A binder for this site has to cover a chemically mixed surface. Lysines offer positive charges on long, partly greasy stems, serines and tyrosines offer hydroxyl groups, and nonpolar side chains lie among them. Covering any of these groups displaces water, so the problem is to give each a suitable partner in return. The target is a predicted transcriptional regulator from Bacillales with helix-turn-helix and PUA-like domains, and the sequence here may be just one domain.

Target sequence: MQNEIFISIKPVYCKKIKERKKLNEFRNYKPKNQIKRFWIYESSPTSALKYIADVSLPIEYPNKVEELADGDDRFNNGENGKYAFYIERLFQLEIPIELKELKSDFSFTPPQGFAYTSTYPNLVDFVENKIRLNRVF

Starting design, a 69-residue minibinder: QSPEERAREAFEEIRENGNPTPAYVRELMERFGVDPAEFAEALKSDGGLTLDQEIAVIIALEEATADVS

Here is the predicted structure of the unmutated complex.
């Protein structure tokens, strides 16, 4: 079932997610399938696959999120994406996989929007079988 | 000249640079008038870049692309 995606997130927002200063990931789109999990590539300067997050069903604007953290008020004003995915749990890869290895070993290109994990079955298999995940929250 | 043809000409110039920086690639996108989305799409179909060249393009695109927060 295609219910997990790779997405790219800037380092400043990844830090806020880890610190619970950002609770929702906001997007202008949602995939056709119901998504349960984000595989998070942290963009430049980190440029590495670093996190896996379990996420809620998205809230679609003009339905509102509780205004608790970064971006919530802007979302409720229609100024920060159409869909809010609440981040329920966050895991960090004990060994991040850097862009050079992502590209050379798995033919992975960070998505402009998203890519289903089924696009990169060898990368998914490697992470699931060879990389320890540390629960952040 | 189409955005696709401009992107291909930019890639030809990148291929001549053995160790391009992301800053150099961003300068090329500006010089050839190709926005990041057009360049990213052309990257999918281009097969002539080395690993180091492709990484520089990917990082340049990451730095050029705005995110929703």
């Amino acid at each position: 079932m295609q219910n997990e995606i790779f997405i790219s997130i800037k380092p400043v927002y990844c830090k806020k997610i880890k610190e619970r200063k950002k609770l929702n990931e906001f997007r202008n789109y949602k995939p056709k399938n119901q998504i349960k999990r984000f595989w998070i590539y942290e963009s430049s300067p980190t440029s590495a696959l670093k996190y896996i997050a379990d996420v809620s069903l998205p809230i679609e604007y003009p339905n509102k999120v509780e205004e608790l953290a970064d971006g919530d008020d802007r979302f409720n004003n229609g100024e920060n994406g159409k869909y809010a995915f609440y981040i329920e749990r966050l895991f960090q890869l004990e060994i991040p996989i850097e862009l050079k290895e992502l590209k050379s070993d798995f033919s992975f290109t960070p998505p402009q929007g998203f890519a289903y994990t089924s696009t990169y079955p060898n990368l998914v298999d490697f992470v699931e079988n060879k990389i320890r995940l540390n629960r952040v929250f | 000249q189409s955005p696709e043809e401009r992107a291909r000409e930019a890639f030809e110039e990148i291929r001549e640079n053995g160790n391009p920086t992301p800053a150099y690639v961003r300068e090329l996108m500006e010089r050839f008038g190709v926005d990041p989305a057009e360049f990213a799409e052309a990257l999918k179909s281009d097969g002539g870049l080395t690993l180091d060249q492709e990484i520089a393009v990917i990082i340049a695109l990451e730095e050029a692309t705005a995110d929703v927060s």

The structures and binding effects described here, however plausible, are computed and have not been measured.

The binder meets the target mainly through its fourth helix and the tail that follows. The helix runs from the target's L99, K100 and K103 toward its Y41, S43 and S44, and the tail reaches the target's K10, Y13 and F26. Each step makes substitutions in the working design, meaning the best one so far, and is judged against it.

We begin with E54L. The binder's E54, in the fourth helix, lies against the target's K103 and forms a salt bridge with it. The change is predicted to hurt binding badly, and the working design stays as it is. The variant has no reliable bound arrangement from which to read contacts. Leucine could still touch a lysine's stem but cannot pair with its charge, so the lost salt bridge is the likely cause.

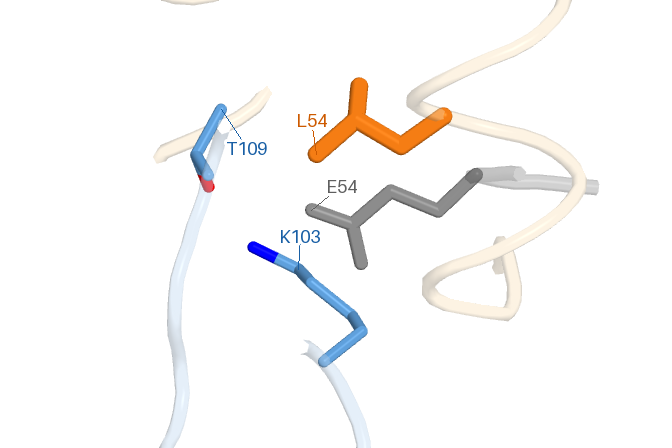
E54L laid onto the earlier design's pose near target K103 and T109, with the old side chain gray, the new one orange and target residues blue. Each close-up shows one of several predicted models, with close polar atoms joined by dashes; the description keeps to bonds found in a majority of the models.

The next step combines A66P and D67Y in the tail. The binder's A66 only grazes the target's K10, while D67 rests against it. The pair is probably a better binder, by the prediction, and both substitutions enter the working design. P66 makes no consistent contact, but Y67 lies against the target's K10 and Y13. The binder's S69 also trades hydrogen bonds to the target's R74 and N80 for one to its E25. The ring may give the tail a broader resting surface, and proline may stiffen it, though neither substitution can be credited alone.

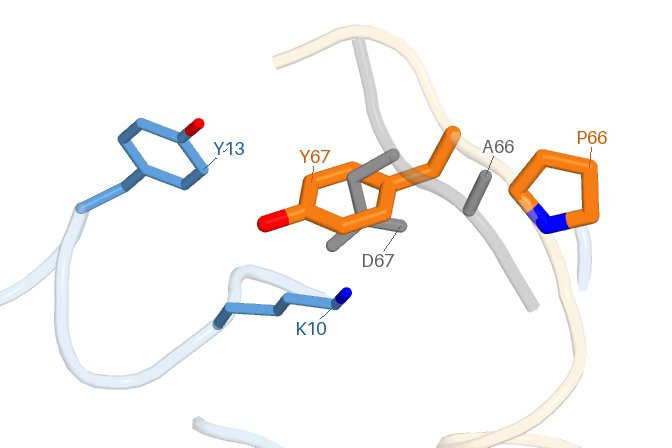
D67Y and A66P beside the target's K10 and Y13.

L51D alters the early part of the fourth helix, where the binder's leucine sits against the target's K100 and K103. The model points to impaired binding, so leucine stays. D51 merely brushes the target's S104. An acid near lysines looks attractive, but aspartate is short and polar, and it probably cannot replace leucine's nonpolar contact with their stems.

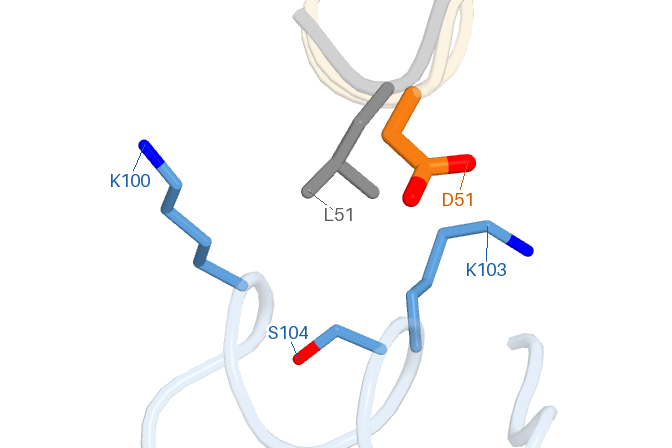
L51D with the target's K100, K103 and S104.

Farther along that helix comes E62I. The binder's E62 nestles against the target's Y41 and S43, hydrogen bonding to Y41 and to the backbone of S44. For this variant we'd expect binding to be far weaker than the working design's, and it is set aside. No dependable placement on the target emerges. Isoleucine's side chain cannot accept hydrogen bonds, which plausibly leaves this polar patch without a partner.

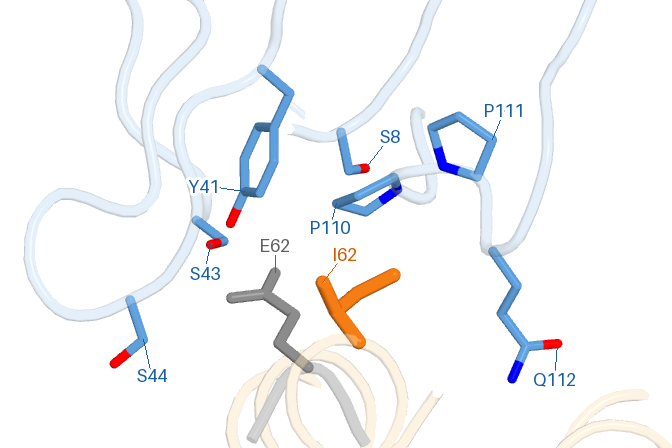
E62I among target residues including Y41, S43, S44 and P110.

Y67E and S69I arrive together in the tail. The binder's Y67 contacts the target's K10 and Y13. Its S69 touches the target's Y13, hydrogen bonds to E25, and uses its own backbone to bond with K22 and the backbone of F26. Introduce the pair and what you get is a steep decline in predicted binding, so neither is kept. E67 finds no lasting partner, while I69 lies against the target's F26 and N80 without the serine's hydrogen bonds. Losing the ring, those bonds or both could be responsible.

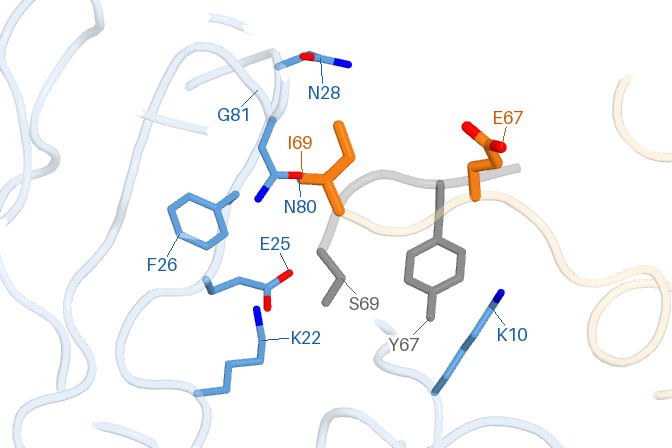
S69I and Y67E near target residues including K10, K22, E25 and F26.

L61M changes a fourth-helix residue that only skims the target's Q112. The change is predicted to be about neutral for binding, and the working design keeps leucine. Methionine makes the same faint contact, consistent with a peripheral position that can accommodate another nonpolar side chain.

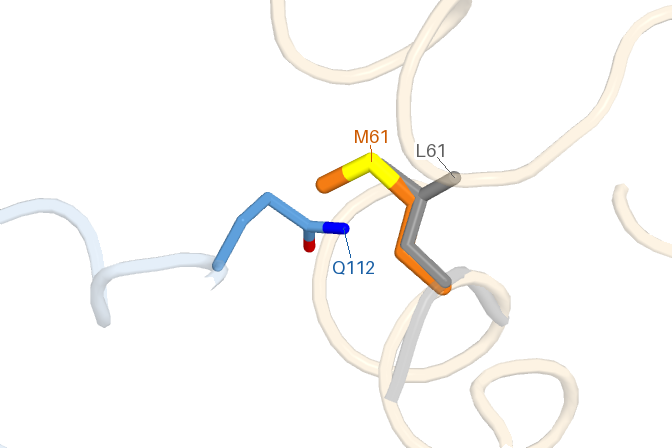
L61M next to the target's Q112.

Now S69M is made alone, replacing the terminal serine that touches the target's Y13 and bonds with its K22, E25 and F26. This is probably a worse binder, according to the calculation, and serine stays. M69 rests on the target's N80 and makes none of those bonds. As with isoleucine, even the backbone bonds vanish, suggesting that a larger nonpolar side chain shifts the whole end of the tail.

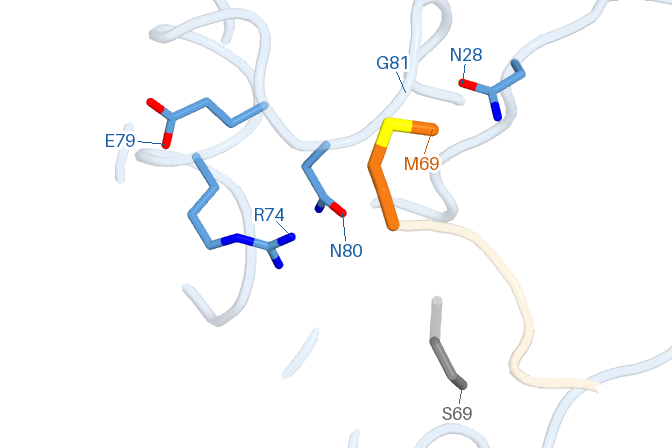
S69M, with the old binder laid onto the new pose, near target residues including R74, N80 and G81.

L61I returns to the binder leucine at the fringe of the target's Q112. The model indicates improved binding, and I61 joins the working design. Isoleucine still only skims Q112, and the binder's I59 loses its close contact with the target's L99. These contacts do not explain the gain. Isoleucine's branching might subtly reseat the helix in a way that leucine and methionine do not, but that is conjecture.

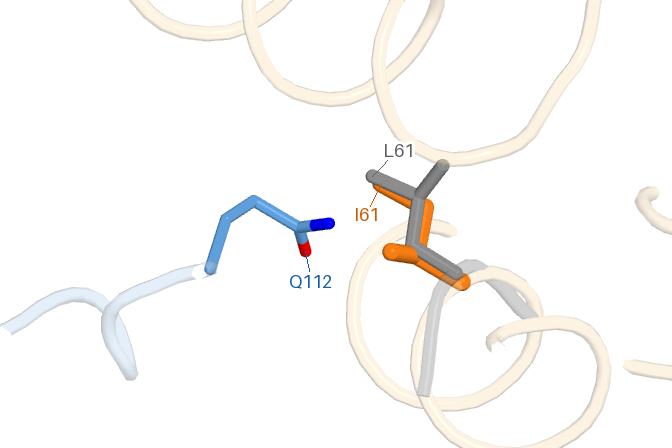
L61I next to the target's Q112.

E54R replaces the binder glutamate that is paired with the target's K103. Here we'd expect much weaker binding than the working design's, so E54 remains. The variant cannot be placed on the target with any assurance. Arginine removes the salt bridge and would bring like charges together. Since uncharged leucine also fares badly, the missing negative charge is the simplest shared explanation.

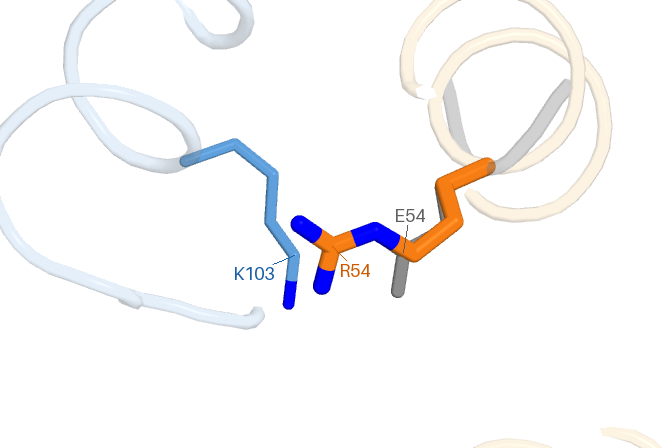
E54R laid onto the earlier design's pose beside the target's K103.

In L51K, the outgoing binder leucine lies across the target's K100, K103 and S104. Introduce lysine and predicted binding declines, leaving the working design unchanged. K51 makes only glancing contact with K103. The binder's D52 also loses its salt bridge to the target's K100, although I59 regains contact with the target's L99. Repulsion may contribute, but with both charges disfavored here, lost nonpolar contact looks like the common cause.

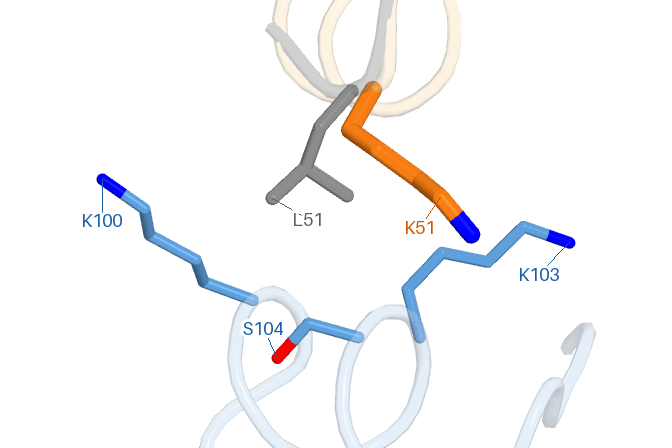
L51K with the target's K100, K103 and S104.

I59Y enlarges a fourth-helix residue that lightly touches the target's S44, S47 and L99. The change is predicted to hurt binding and is not carried forward. Y59 actually makes fuller contact with S47 and L99, so the contacts alone do not account for the result. The ring may crowd its neighbors, and more contact need not mean a better fit.

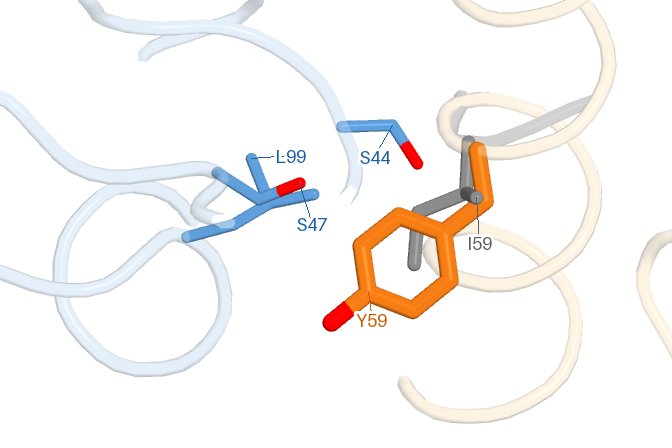
I59Y near the target's S44, S47 and L99.

L51Q puts an uncharged polar residue where the binder's leucine covers the target's K100, K103 and S104. The prediction marks this as probably a worse binder, and L51 is retained. Glutamine reaches the same residues but only weakly. Acid, base and amide all loosen this contact, which supports the inference that leucine's nonpolar bulk is what suits the lysine stems.

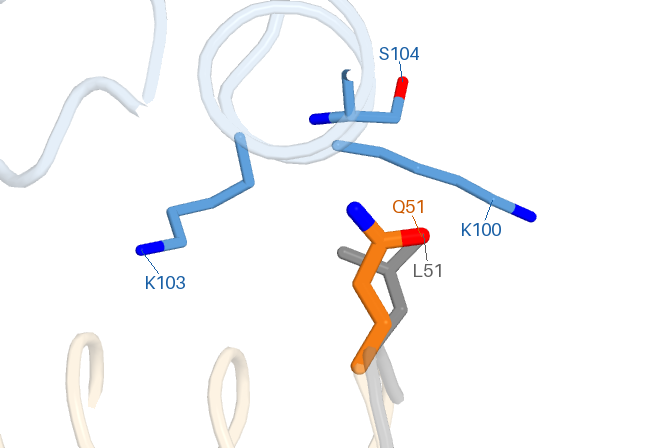
L51Q with the target's K100, K103 and S104.

A37E and E63R change separate helices. The binder's A37, in the third, just reaches the target's Q112, while E63, in the fourth, touches and hydrogen bonds to the target's S44. The model gives severely impaired binding, and both are dropped. Yet E37 now rests against Q112, R63 still bonds to S44, and the binder's Y67 gains contact with the target's I9. R63 does lose the glutamate's snug fit against S44, and its reversed charge may be unwelcome, but the contacts say little and the two effects cannot be separated.

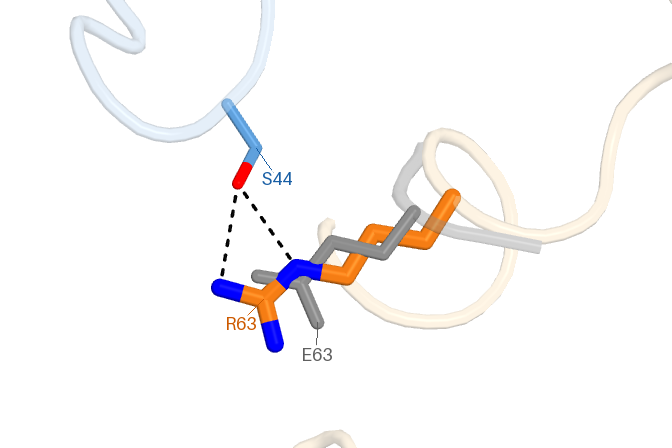
E63R beside the target's S44.

E62V replaces the binder glutamate that, in the current working design, touches the target's S43 and hydrogen bonds to its Y41, S47 and the backbone of S44. We'd expect this variant to bind far more weakly, so E62 stays. Valine only brushes the target's S8, S43 and P110. The binder's I61 and T65 pick up contacts with the target's Q112, and I59 with its L99, but A40 loses Q112 and S69 loses its bonds to the target's E25 and F26. Taken with the isoleucine result, this suggests that the carboxylate helps position the wider interface.

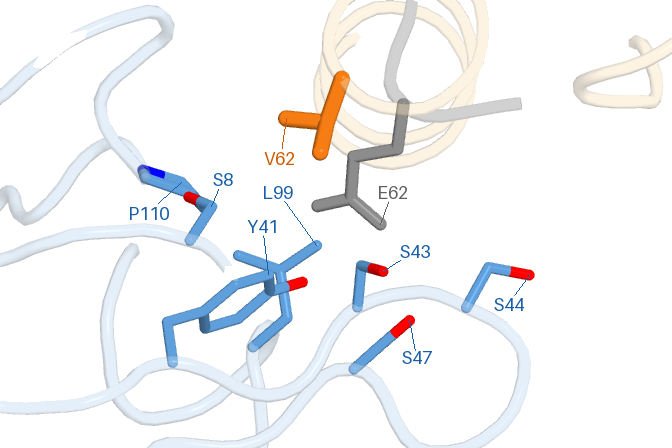
E62V among target residues including Y41, S43, S44 and S47.

Next, E54R is combined with E63N, replacing the binder glutamates that engage the target's K103 and S44, respectively. Make both substitutions and predicted binding falls sharply, so the working design stands. No trustworthy bound structure results. Because E54R has a similar effect alone, this step tells us little about asparagine at position 63.

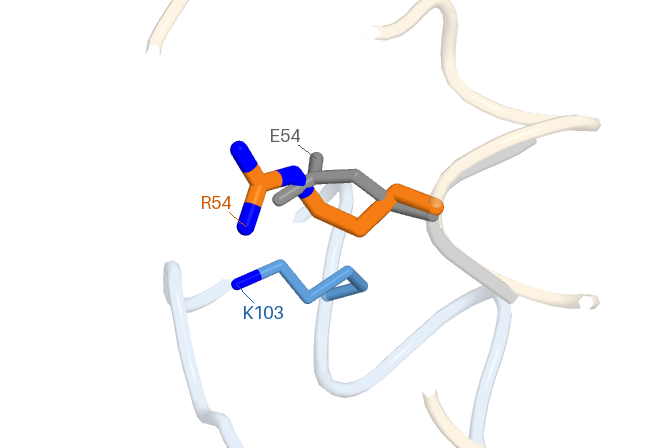
E54R laid onto the earlier design's pose near the target's K103.

I55A trims a fourth-helix residue that sits against the target's L99 and K100. The change is predicted to hurt binding, and isoleucine is kept. Alanine still touches K100 but no longer reaches L99. The binder's I59 comes into contact with L99, apparently without making up for the lost hydrophobic surface.

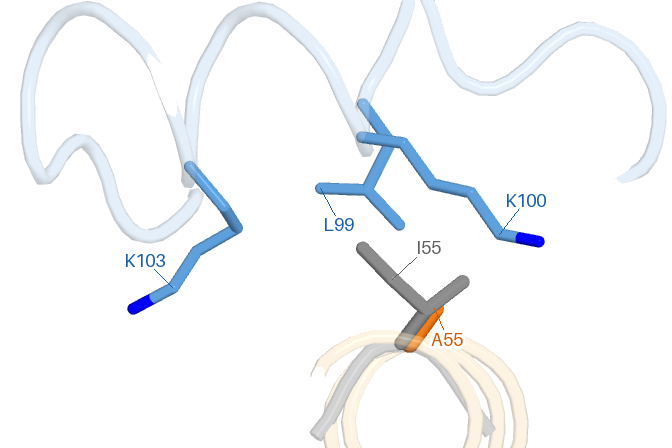
I55A with the target's L99, K100 and K103.

The best design overall carries L61I, A66P and D67Y. It is predicted to bind far better than the starting design, with a confidently modelled interface.

Final design: QSPEERAREAFEEIRENGNPTPAYVRELMERFGVDPAEFAEALKSDGGLTLDQEIAVIIAIEEATPYVS

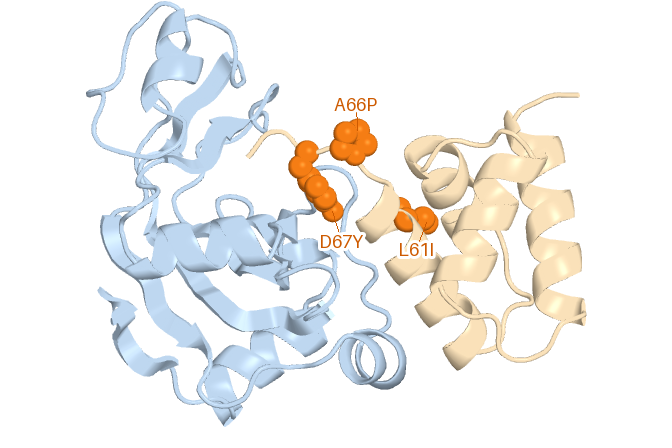
The whole final complex, with the target pale blue, the binder pale orange and the side chains that differ from the start as orange spheres.

The predictions favor a binder whose fourth helix presents two well-placed acids: E54 for the target's K103, and E62 for its Y41, S47 and the backbone of S44. Nonpolar replacements at either position, or arginine at 54, bring large predicted losses. Alongside these, the target appears to want substantial aliphatic side chains, with binder L51 across the lysine stems and I55 against its L99. Binder I58 also contacts the target's L99 and P110, D52 pairs with K100, A40 meets Q112 and E63 bonds to S44, although none of these is tested alone. Isoleucine is preferred at binder position 61, for unclear reasons.

In the tail, the predictions favor P66 together with Y67, whose ring lies against the target's K10. V68 meets the target's F26, and a small, polar S69 bonds with its K22, E25 and F26. Besides disturbing E54 and E62, the choices to avoid are polar or charged residues at binder position 51, alanine at 55, tyrosine at 59, bulky nonpolar residues at 69, and the combination of A37E with E63R.